Designing a Three-Helix Minibinder Against a SUKH-4 Family Immunity Protein

The target is a SUKH-4 family immunity protein from Streptomyces, and the sequence used may be one domain of it. The binder is a 70-residue minibinder with three helices. Every structure and every effect on binding described here is a structure prediction model's reasonable guess, not a laboratory measurement.

Target sequence: MRRPDAGALAASQLPEDTRTALTEAGLPARVPYFFTADDPAAPPAGGLFADVATHLRGAGTQAPPEVLDILAGYVRVGTDGLYTLAVQCTAPEDDPNQLGTLWAVQPSTGGARFVNRSVAAYLRSLTLLVTTRRQLAGLDPYAAGAAVAAFQEQLVALDAWSLDDPDNWWSLVTEQMWHGLF

Starting binder sequence: SYSKRRMAEIVAYFIQRAIQMLEEQGDSSYDSLIRALKELKRDVMEGRVSSAELEEIKAAVRALLKELRQ

Structure prediction before any mutation:
Amino acid sequence: MRRPDAGALAASQLPEDTRTALTEAGLPARVPYFFTADDPAAPPAGGLFADVATHLRGAGTQAPPEVLDILAGYVRVGTDGLYTLAVQCTAPEDDPNQLGTLWAVQPSTGGARFVNRSVAAYLRSLTLLVTTRRQLAGLDPYAAGAAVAAFQEQLVALDAWSLDDPDNWWSLVTEQMWHGLF
Amino acid sequence: SYSKRRMAEIVAYFIQRAIQMLEEQGDSSYDSLIRALKELKRDVMEGRVSSAELEEIKAAVRALLKELRQ
């Protein structure tokens, strides 16, 4: 686990609970195939903890302006190699529970899929993923199926929202595991 | 289920893993291959690849990943 830069965190628009979780637990620098934290030595477009609208504009997105206006309320914390992983820092009046949720944002379109209800839940789920990958090492694809199913049950136990939709990030991650990518 | 869009995302992740493994080698002789894989990933994610081509790419990249894990 690597502690994020304290100045960058303090200057960010991240919610207090999110900043506390990142300060206390840190982020893994990398979970191979699934997560990479931003590197202060080579920051993403817009800088560390940039709002996603600034980040995507700097990266040459084709996202429509109205989508980018919404994404100005999201803050990038890393990538899975395809998507920007970002925390929702604003919430609609009728759904305040969206605040602090983690999303995977497609850089080219600005489309987003749900990851976890919080960064804390995400960090626990990543730890579980690392443990599960060790258990899967050396198993044939068919023997691995039961272990992936058990992992899915554990993901739901950590965050009841994680697998609610087949389009969710964890649904996509576990589908990759079914294809032998772990 | 495996709609074309979902399969494209899976294939793009396979390509991304190959890119990561090649970049970890730190060997500039892979630069041309890495660039080609990045272009392929973009084509896959932008829907410029047929369902049949997705299956072929998945198989080829899976074979590459197996070689790189060796």
């Amino acid at each position: 686990m690597r502690r994020p830069d304290a100045g960058a965190l303090a200057a960010s628009q991240l919610p207090e609970d999110t900043r506390t979780a990142l300060t206390e637990a840190g982020l893994p620098a990398r979970v191979p195939y699934f997560f990479t934290a931003d590197d202060p030595a080579a920051p993403p477009a817009g800088g560390l903890f940039a709002d996603v609208a600034t980040h995507l504009r700097g990266a040459g997105t084709q996202a429509p302006p109205e989508v980018l206006d919404i994404l100005a309320g999201y803050v990038r914390v890393g990538t899975d190699g395809l998507y920007t992983l970002a925390v929702q820092c604003t919430a609609p009046e009728d759904d305040p529970n969206q605040l602090g949720t983690l999303w995977a944002v497609q850089p080219s379109t600005g489309g987003a899929r749900f990851v976890n209800r919080s960064v804390a839940a995400y960090l626990r789920s990543l730890t579980l993923l690392v443990t599960t990958r060790r258990q899967l090492a050396g198993l044939d694809p068919y023997a691995a199926g039961a272990a992936v199913a058990a992992f899915q049950e554990q993901l739901v136990a950590l965050d009841a929202w994680s697998l609610d939709d087949p389009d969710n990030w964890w649904s996509l991650v576990t589908e990759q595991m079914w294809h032998g990518l772990f | 289920s495996y709609s074309k869009r979902r399969m494209a995302e899976i294939v793009a992740y396979f390509i991304q893993r190959a890119i990561q493994m090649l970049e970890e080698q730190g060997d500039s002789s892979y630069d041309s291959l890495i660039r080609a894989l990045k272009e392929l990933k973009r084509d896959v994610m932008e829907g410029r690849v047929s369902s049949a081509e997705l299956e072929e790419i998945k198989a080829a990249v899976r074979a590459l990943l197996k070689e790189l894990r060796q």

In the starting model, helix 1 of the binder does most of the work. Near its beginning, binder Arg6 forms salt bridges with target Asp167 and Glu175, and binder Glu9 pairs with target Arg113. Further along, binder Tyr13 packs among target Leu82, Tyr83, Leu172 and Gln176, while binder Phe14 rests on target His179 and Leu181. Binder Arg17 and Gln20 reach target Tyr33, and binder Glu24 forms a salt bridge with target Arg30. Helix 2 adds Lys41 and Met45 against target Leu82, and helix 3 adds Arg62, which hydrogen-bonds to the backbone of target His179.

The first candidate carries F14W, E24R and L65E. Binder Phe14 packs on target His179 and Leu181, binder Glu24 pairs with target Arg30, and binder Leu65 makes only light contact with target Leu181. How does the candidate compare with the starting design?

Result: Predicted affinity is lower, and the starting design stays the best design so far. The model finds no reliable placement for this candidate, so its new contacts can't be read. One likely factor is E24R, which would set a positive side chain near the positive Arg30 of the target, but the three changes are not separated.

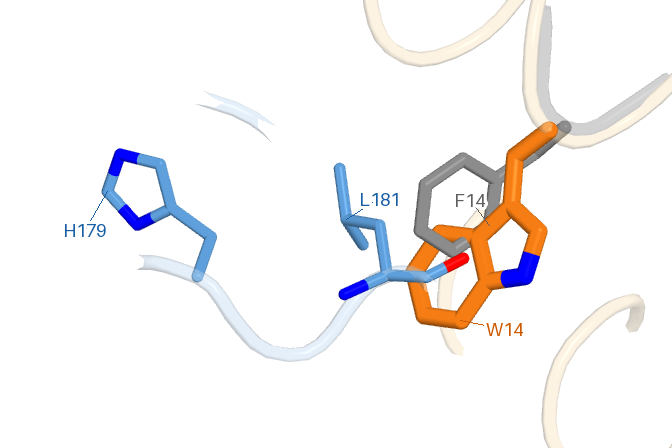
The F14W change in the binder, with the old side chain in gray, the new one in orange, and target His179 and Leu181 in blue. Throughout, dashed lines are the polar contacts of just the one model drawn; the text goes by what most predictions agree on, which may be fewer bonds.

The next candidate combines R5H, M7F and A12H, again on the starting design. Binder Arg5 and Met7 lightly touch target Gln106 and His179, respectively, and the small binder Ala12 packs on target Leu82. What happens when all three become aromatic rings?

Result: Predicted affinity is much lower, and the candidate is dropped. Its placement is too uncertain to interpret. The bulkier, more polar histidine may fit poorly where Ala12 met Leu82, though this candidate can't show which change matters.

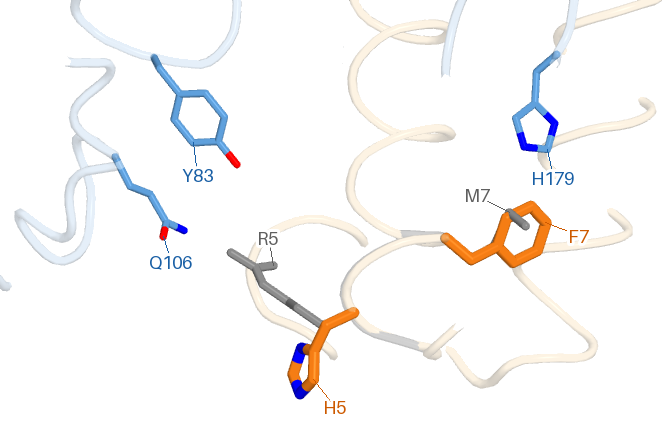
R5H and M7F, laid onto the earlier design's pose, with target Tyr83, Gln106 and His179.

Now M7F appears in different company, with Q16H and M45R. Binder Gln16 packs on target Gly81 and Leu82, and binder Met45 packs on target Leu82 and Tyr83. Does this set help or hurt?

Result: The set is expected to enhance affinity, and all three changes are carried forward. Phe7 now packs on target His179, and His16 keeps its packing while adding a hydrogen bond to the backbone of Gly81. Arg45 holds Leu82 only loosely. The added aromatic and polar contacts plausibly outweigh that loss. M7F was also in the previous candidate, so it was probably not the main fault there.

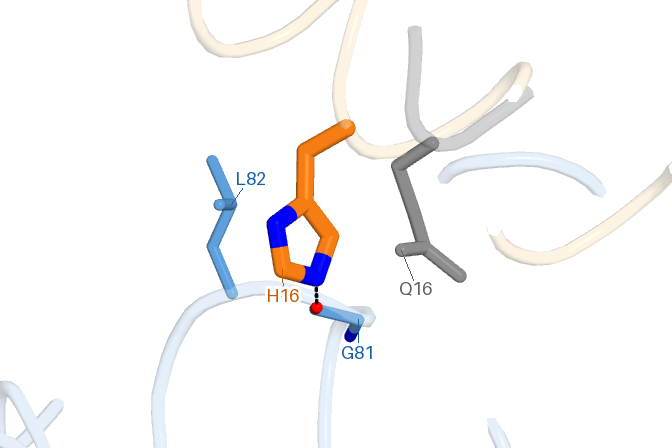
The Q16H change in the binder, with target Gly81 and Leu82.

A candidate with R6K, Y13W and K66R follows. Binder Arg6 bonds to the backbone of target Pro166 and forms salt bridges with target Asp167 and Glu175. Binder Tyr13 packs on target Leu82, Tyr83, Leu172 and Gln176, and binder Lys66 lightly touches target Tyr33. Two of the changes keep a positive charge, and one enlarges an aromatic ring. Is that conservative enough?

Result: Predicted affinity falls sharply, and the best design so far is unchanged. The model gives no dependable pose. Tryptophan is larger than tyrosine and may crowd the site around Tyr13, but the lysine at position 6 could equally be involved.

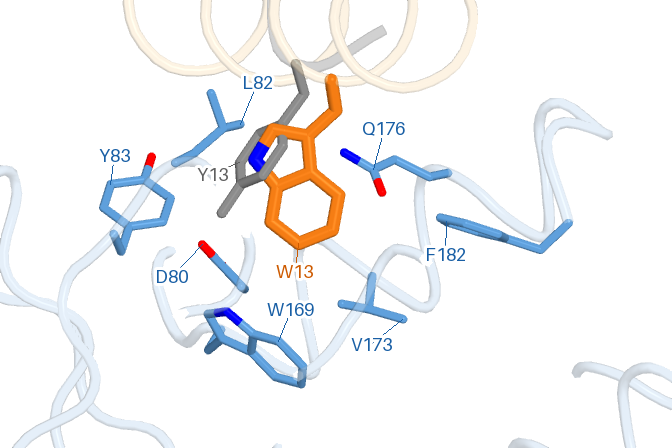
The Y13W change in the binder, with target Asp80, Leu82, Tyr83, Trp169, Val173, Gln176 and Phe182.

Position 13 is changed again, this time by Y13F, together with R69D. Y13F removes only a hydroxyl group. Binder Arg69 packs on target Tyr33 and bonds to the backbone of target Phe182, while sitting near the like-charged target Arg133. What should a reader expect?

Result: This pair is expected to reduce affinity greatly, and it is not kept. The pose is again unreliable. Simple charge doesn't account for the drop, since an aspartate might have been expected to suit Arg133, and the contacts don't say which change is responsible.

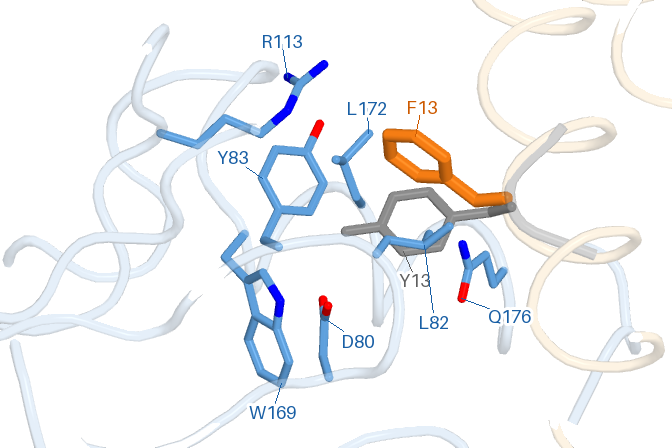
The Y13F change in the binder, with target Asp80, Leu82, Tyr83, Arg113, Trp169, Leu172 and Gln176.

The next candidate has Y2F and R17H. Binder Tyr2 has no steady partner on the target. Binder Arg17 packs on target Tyr33 and Phe34 and hydrogen-bonds to target Gln176 and to the backbone of Tyr33. Can histidine stand in for that arginine?

Result: Predicted affinity is lower, so both changes are set aside. His17 keeps both hydrogen bonds and the packing on Tyr33, exchanging Phe34 for Leu181. Elsewhere, binder Leu65 loses its contacts with target Tyr33 and Leu181, which may contribute to the decline. The contacts at position 17 alone don't explain it.

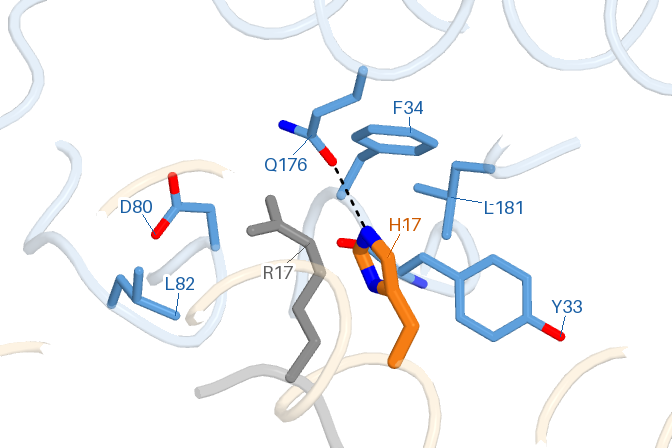
The R17H change in the binder, with target Tyr33, Phe34, Asp80, Leu82, Gln176 and Leu181.

Here the candidate carries Y13K, R17V and Q25K. The old Tyr13 and Arg17 have the contacts already described, and binder Gln25 has no steady contact. The changes put a charge where an aromatic ring was and a greasy side chain where a charge was. Is this exchange favorable?

Result: Predicted affinity is higher, and the candidate becomes the best design so far. Lys13 forms a salt bridge with target Asp80, bonds to the backbones of Tyr33 and Asp80, and packs on Phe34, Leu82 and Gln176. Val17 packs on Tyr33 and Leu181. The binder also shifts, bringing Tyr2 to target Asp167. The likely reason is the match between a positive lysine and the negative Asp80, though the shift and the other changes may share in the gain.

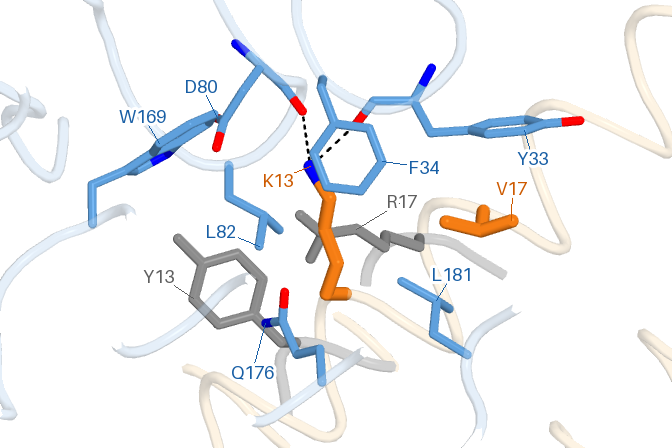
Y13K and R17V in the binder, with target Tyr33, Phe34, Asp80, Leu82, Trp169, Gln176 and Leu181.

With those changes in place, a candidate adds R5E and L65M. Binder Arg5 now has no steady contact, and binder Leu65 only grazes target Leu181. Do changes at such lightly used positions matter?

Result: The pair is expected to reduce affinity, and it is not kept. Neither new residue gains a steady contact. Binder Tyr2 loses target Asp167, and binder Arg6 ends up near the like-charged target Arg113. Placing a negative charge at position 5 may disturb this charged end of the helix, but that is only an inference.

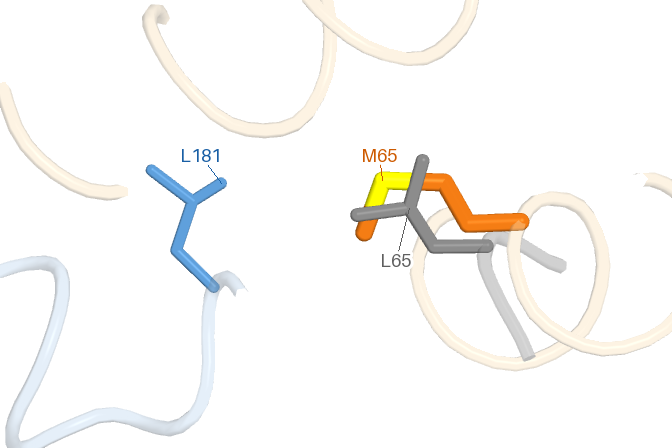
The L65M change in the binder, with target Leu181.

The next candidate changes three contact residues with R6H, E9I and H16L. Binder Arg6 holds target Asp167 and Glu175 by salt bridges, binder Glu9 hydrogen-bonds to target Tyr83, and binder His16 bonds to the backbone of target Asp80 while packing on Gly81. What does the model make of it?

Result: Predicted affinity is far lower, and the best design so far remains in place. His6 still hydrogen-bonds to Asp167 and Glu175, but without the salt bridges. Ile9 packs on Leu172 and Leu16 on Gly81 and Leu82, each without the old hydrogen bond. The probable cause is polar and charged pairing given up for greasy contact, with the three changes' shares unknown.

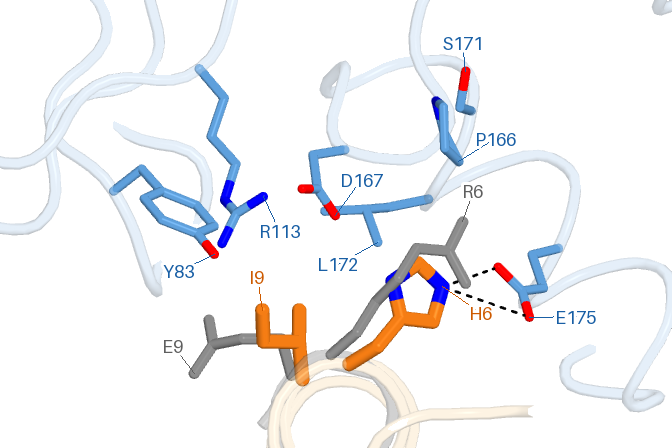
R6H and E9I in the binder, with target Tyr83, Arg113, Pro166, Asp167, Ser171, Leu172 and Glu175.

Consider S3F with K38E. Neither binder Ser3 nor binder Lys38 has a steady contact with the target. Can such changes move the prediction at all?

Result: They can. Predicted affinity is higher, and both are carried forward. Neither new side chain touches the target, although binder Glu24 gains a hydrogen bond to target Tyr33 and binder Arg62 regains one to the backbone of His179. Binder Lys41 loses its bond to the backbone of Gly81. The contacts don't directly explain the gain.

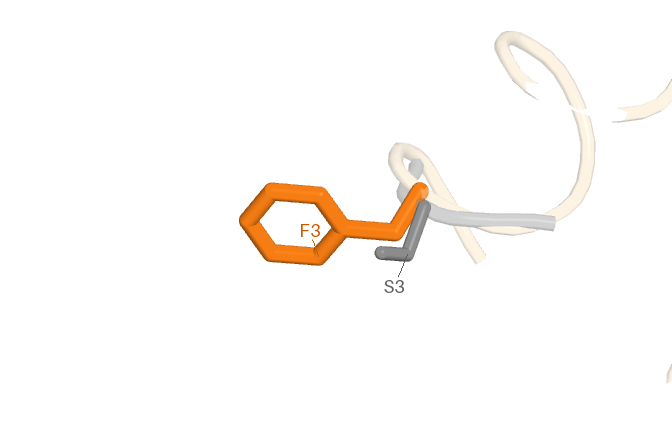
The S3F change in the binder, where no target residue is close enough to be drawn.

The following candidate has H16E, Q20N and E24P, all on helix 1. Binder His16 bonds to the backbone of Asp80, binder Gln20 packs on Tyr33 and bonds to its backbone, and binder Glu24 holds both Arg30 and Tyr33 of the target. How well does the helix tolerate them?

Result: Predicted affinity drops greatly, and none is kept. No trustworthy pose emerges. Proline commonly disrupts a helix and can't form Glu24's salt bridge, so E24P is a likely contributor, though not an isolated one.

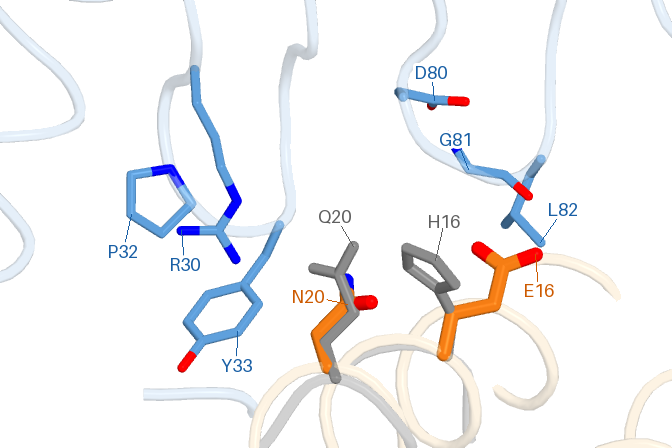
Q20N and H16E, laid onto the earlier design's pose, with target Arg30, Pro32, Tyr33, Asp80, Gly81 and Leu82.

Next come E24A, K58R and R69S. Binder Glu24 pairs with target Arg30 and Tyr33, binder Lys58 bonds to and packs on target His179, and binder Arg69 bonds to the backbone of Leu181 and packs on Phe182. What is the combined effect?

Result: The candidate is expected to reduce affinity by a large margin, and it is rejected. Ala24 and Ser69 have no steady contact, and Arg58 only brushes His179. Loss of the charged partner for Arg30 is one plausible reason among several.

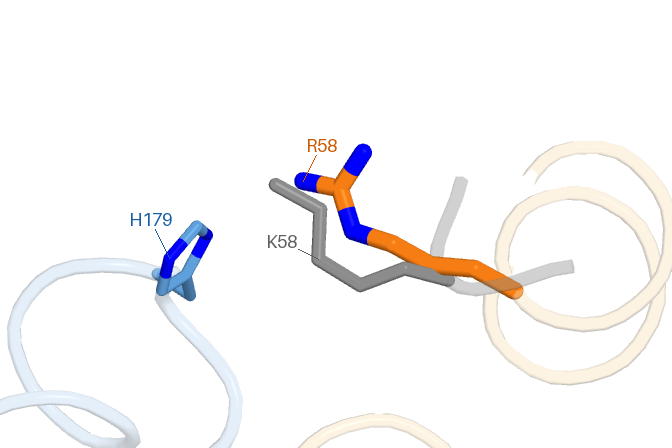
The K58R change in the binder, with target His179.

A candidate with R62K and R69A comes after that. Binder Arg62 bonds to the backbones of target His179 and Gly180 and packs on Gly180, and binder Arg69 is as before. Does trimming both arginines matter?

Result: Predicted affinity is essentially unchanged, and the best design so far stands. Lys62 keeps the bond to the backbone of His179, while Ala69 touches nothing steadily. Retaining a positive, flexible side chain at position 62 may help explain the small effect.

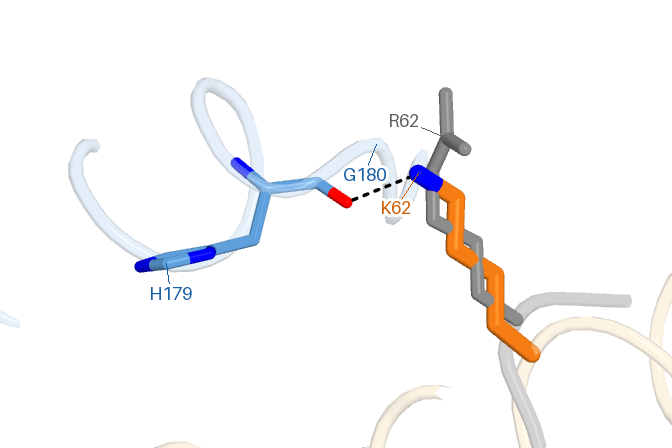
The R62K change in the binder, with target His179 and Gly180.

R62K returns with E24D and V61M. Binder Val61 has no steady contact, and E24D shortens the acid that faces target Arg30. Is this combination different?

Result: Predicted affinity is higher, and all three changes are carried forward. Asp24 keeps the salt bridge with Arg30 but not the hydrogen bond to Tyr33. Lys62 keeps its bond to the backbone of His179 and its packing on Gly180, and Met61 has no steady contact. Charge is preserved at both contact positions, but the contacts don't show where the gain comes from.

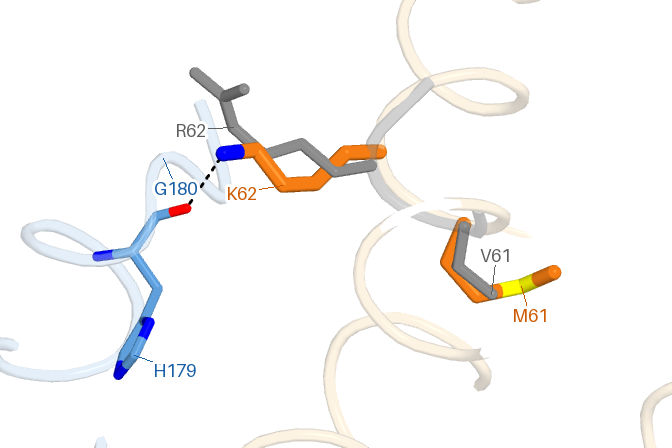
R62K and V61M in the binder, with target His179 and Gly180.

One more candidate combines F14W with K41L. Binder Phe14 packs on target Gln176, His179, Gly180 and Leu181, and binder Lys41 packs on Leu82. Does a larger ring do better here?

Result: Predicted affinity is much lower, and the candidate is dropped. Trp14 hydrogen-bonds to Gln176 but packs only on Leu181, while Leu41 still packs on Leu82. Binder Lys13 also loses its salt bridge with Asp80. The larger ring probably fits this site less well, though K41L was changed alongside it.

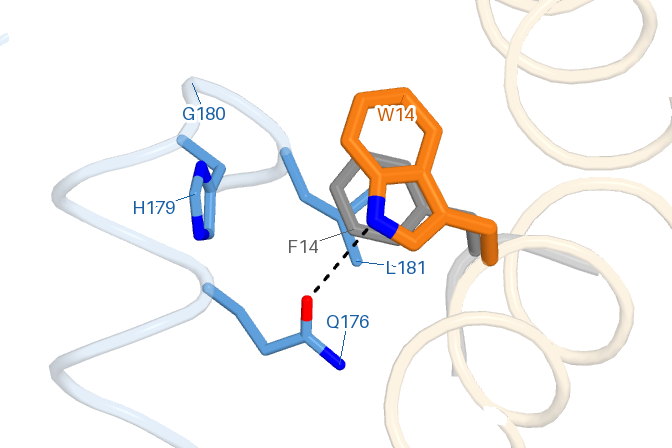
The F14W change in the binder, with target Gln176, His179, Gly180 and Leu181.

The candidate with E24D, V61M and R62K is therefore the best overall, and its predicted affinity is far higher than that of the starting design. Whether it really binds is unknown.

Final binder sequence: SYFKRRFAEIVAKFIHVAIQMLEDKGDSSYDSLIRALEELKRDVREGRVSSAELEEIKAAMKALLKELRQ

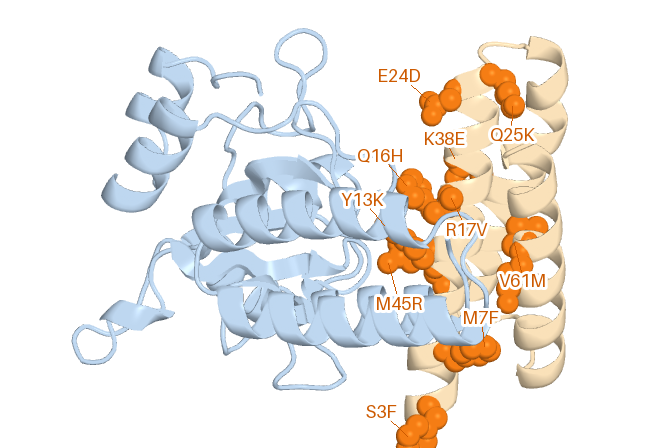
The whole final complex, with the target in pale blue, the binder in pale orange, and the side chains that differ from the start as orange spheres.

What does this target want from a binder? The predictions favor a first helix that matches its charges. Position 6 calls for arginine facing Asp167 and Glu175, since candidates with lysine or histidine there fared far worse. Position 13 favors lysine beside Asp80 over tyrosine, tryptophan or phenylalanine. Position 24 favors an acid facing Arg30, with aspartate in the best design, while arginine, proline and alanine all appeared in losing sets. Position 9 keeps its glutamate, which bonds to Tyr83.

Between these charges, the predictions favor phenylalanine at position 14 over tryptophan, valine at position 17 against Tyr33 and Leu181, and histidine at position 16, where leucine and glutamate came in losing sets. Small Ala12 and polar Gln20 are best left alone. On helix 3, lysine serves at positions 58 and 62 near His179. Arg69 is less certain: alanine there went with no change, but serine and aspartate with large losses.

Things to avoid are like charges near Arg30, proline within helix 1, and greasy replacements for its polar contacts. Most of these changes were tested together, so each lesson is a lead to test singly, not a settled rule.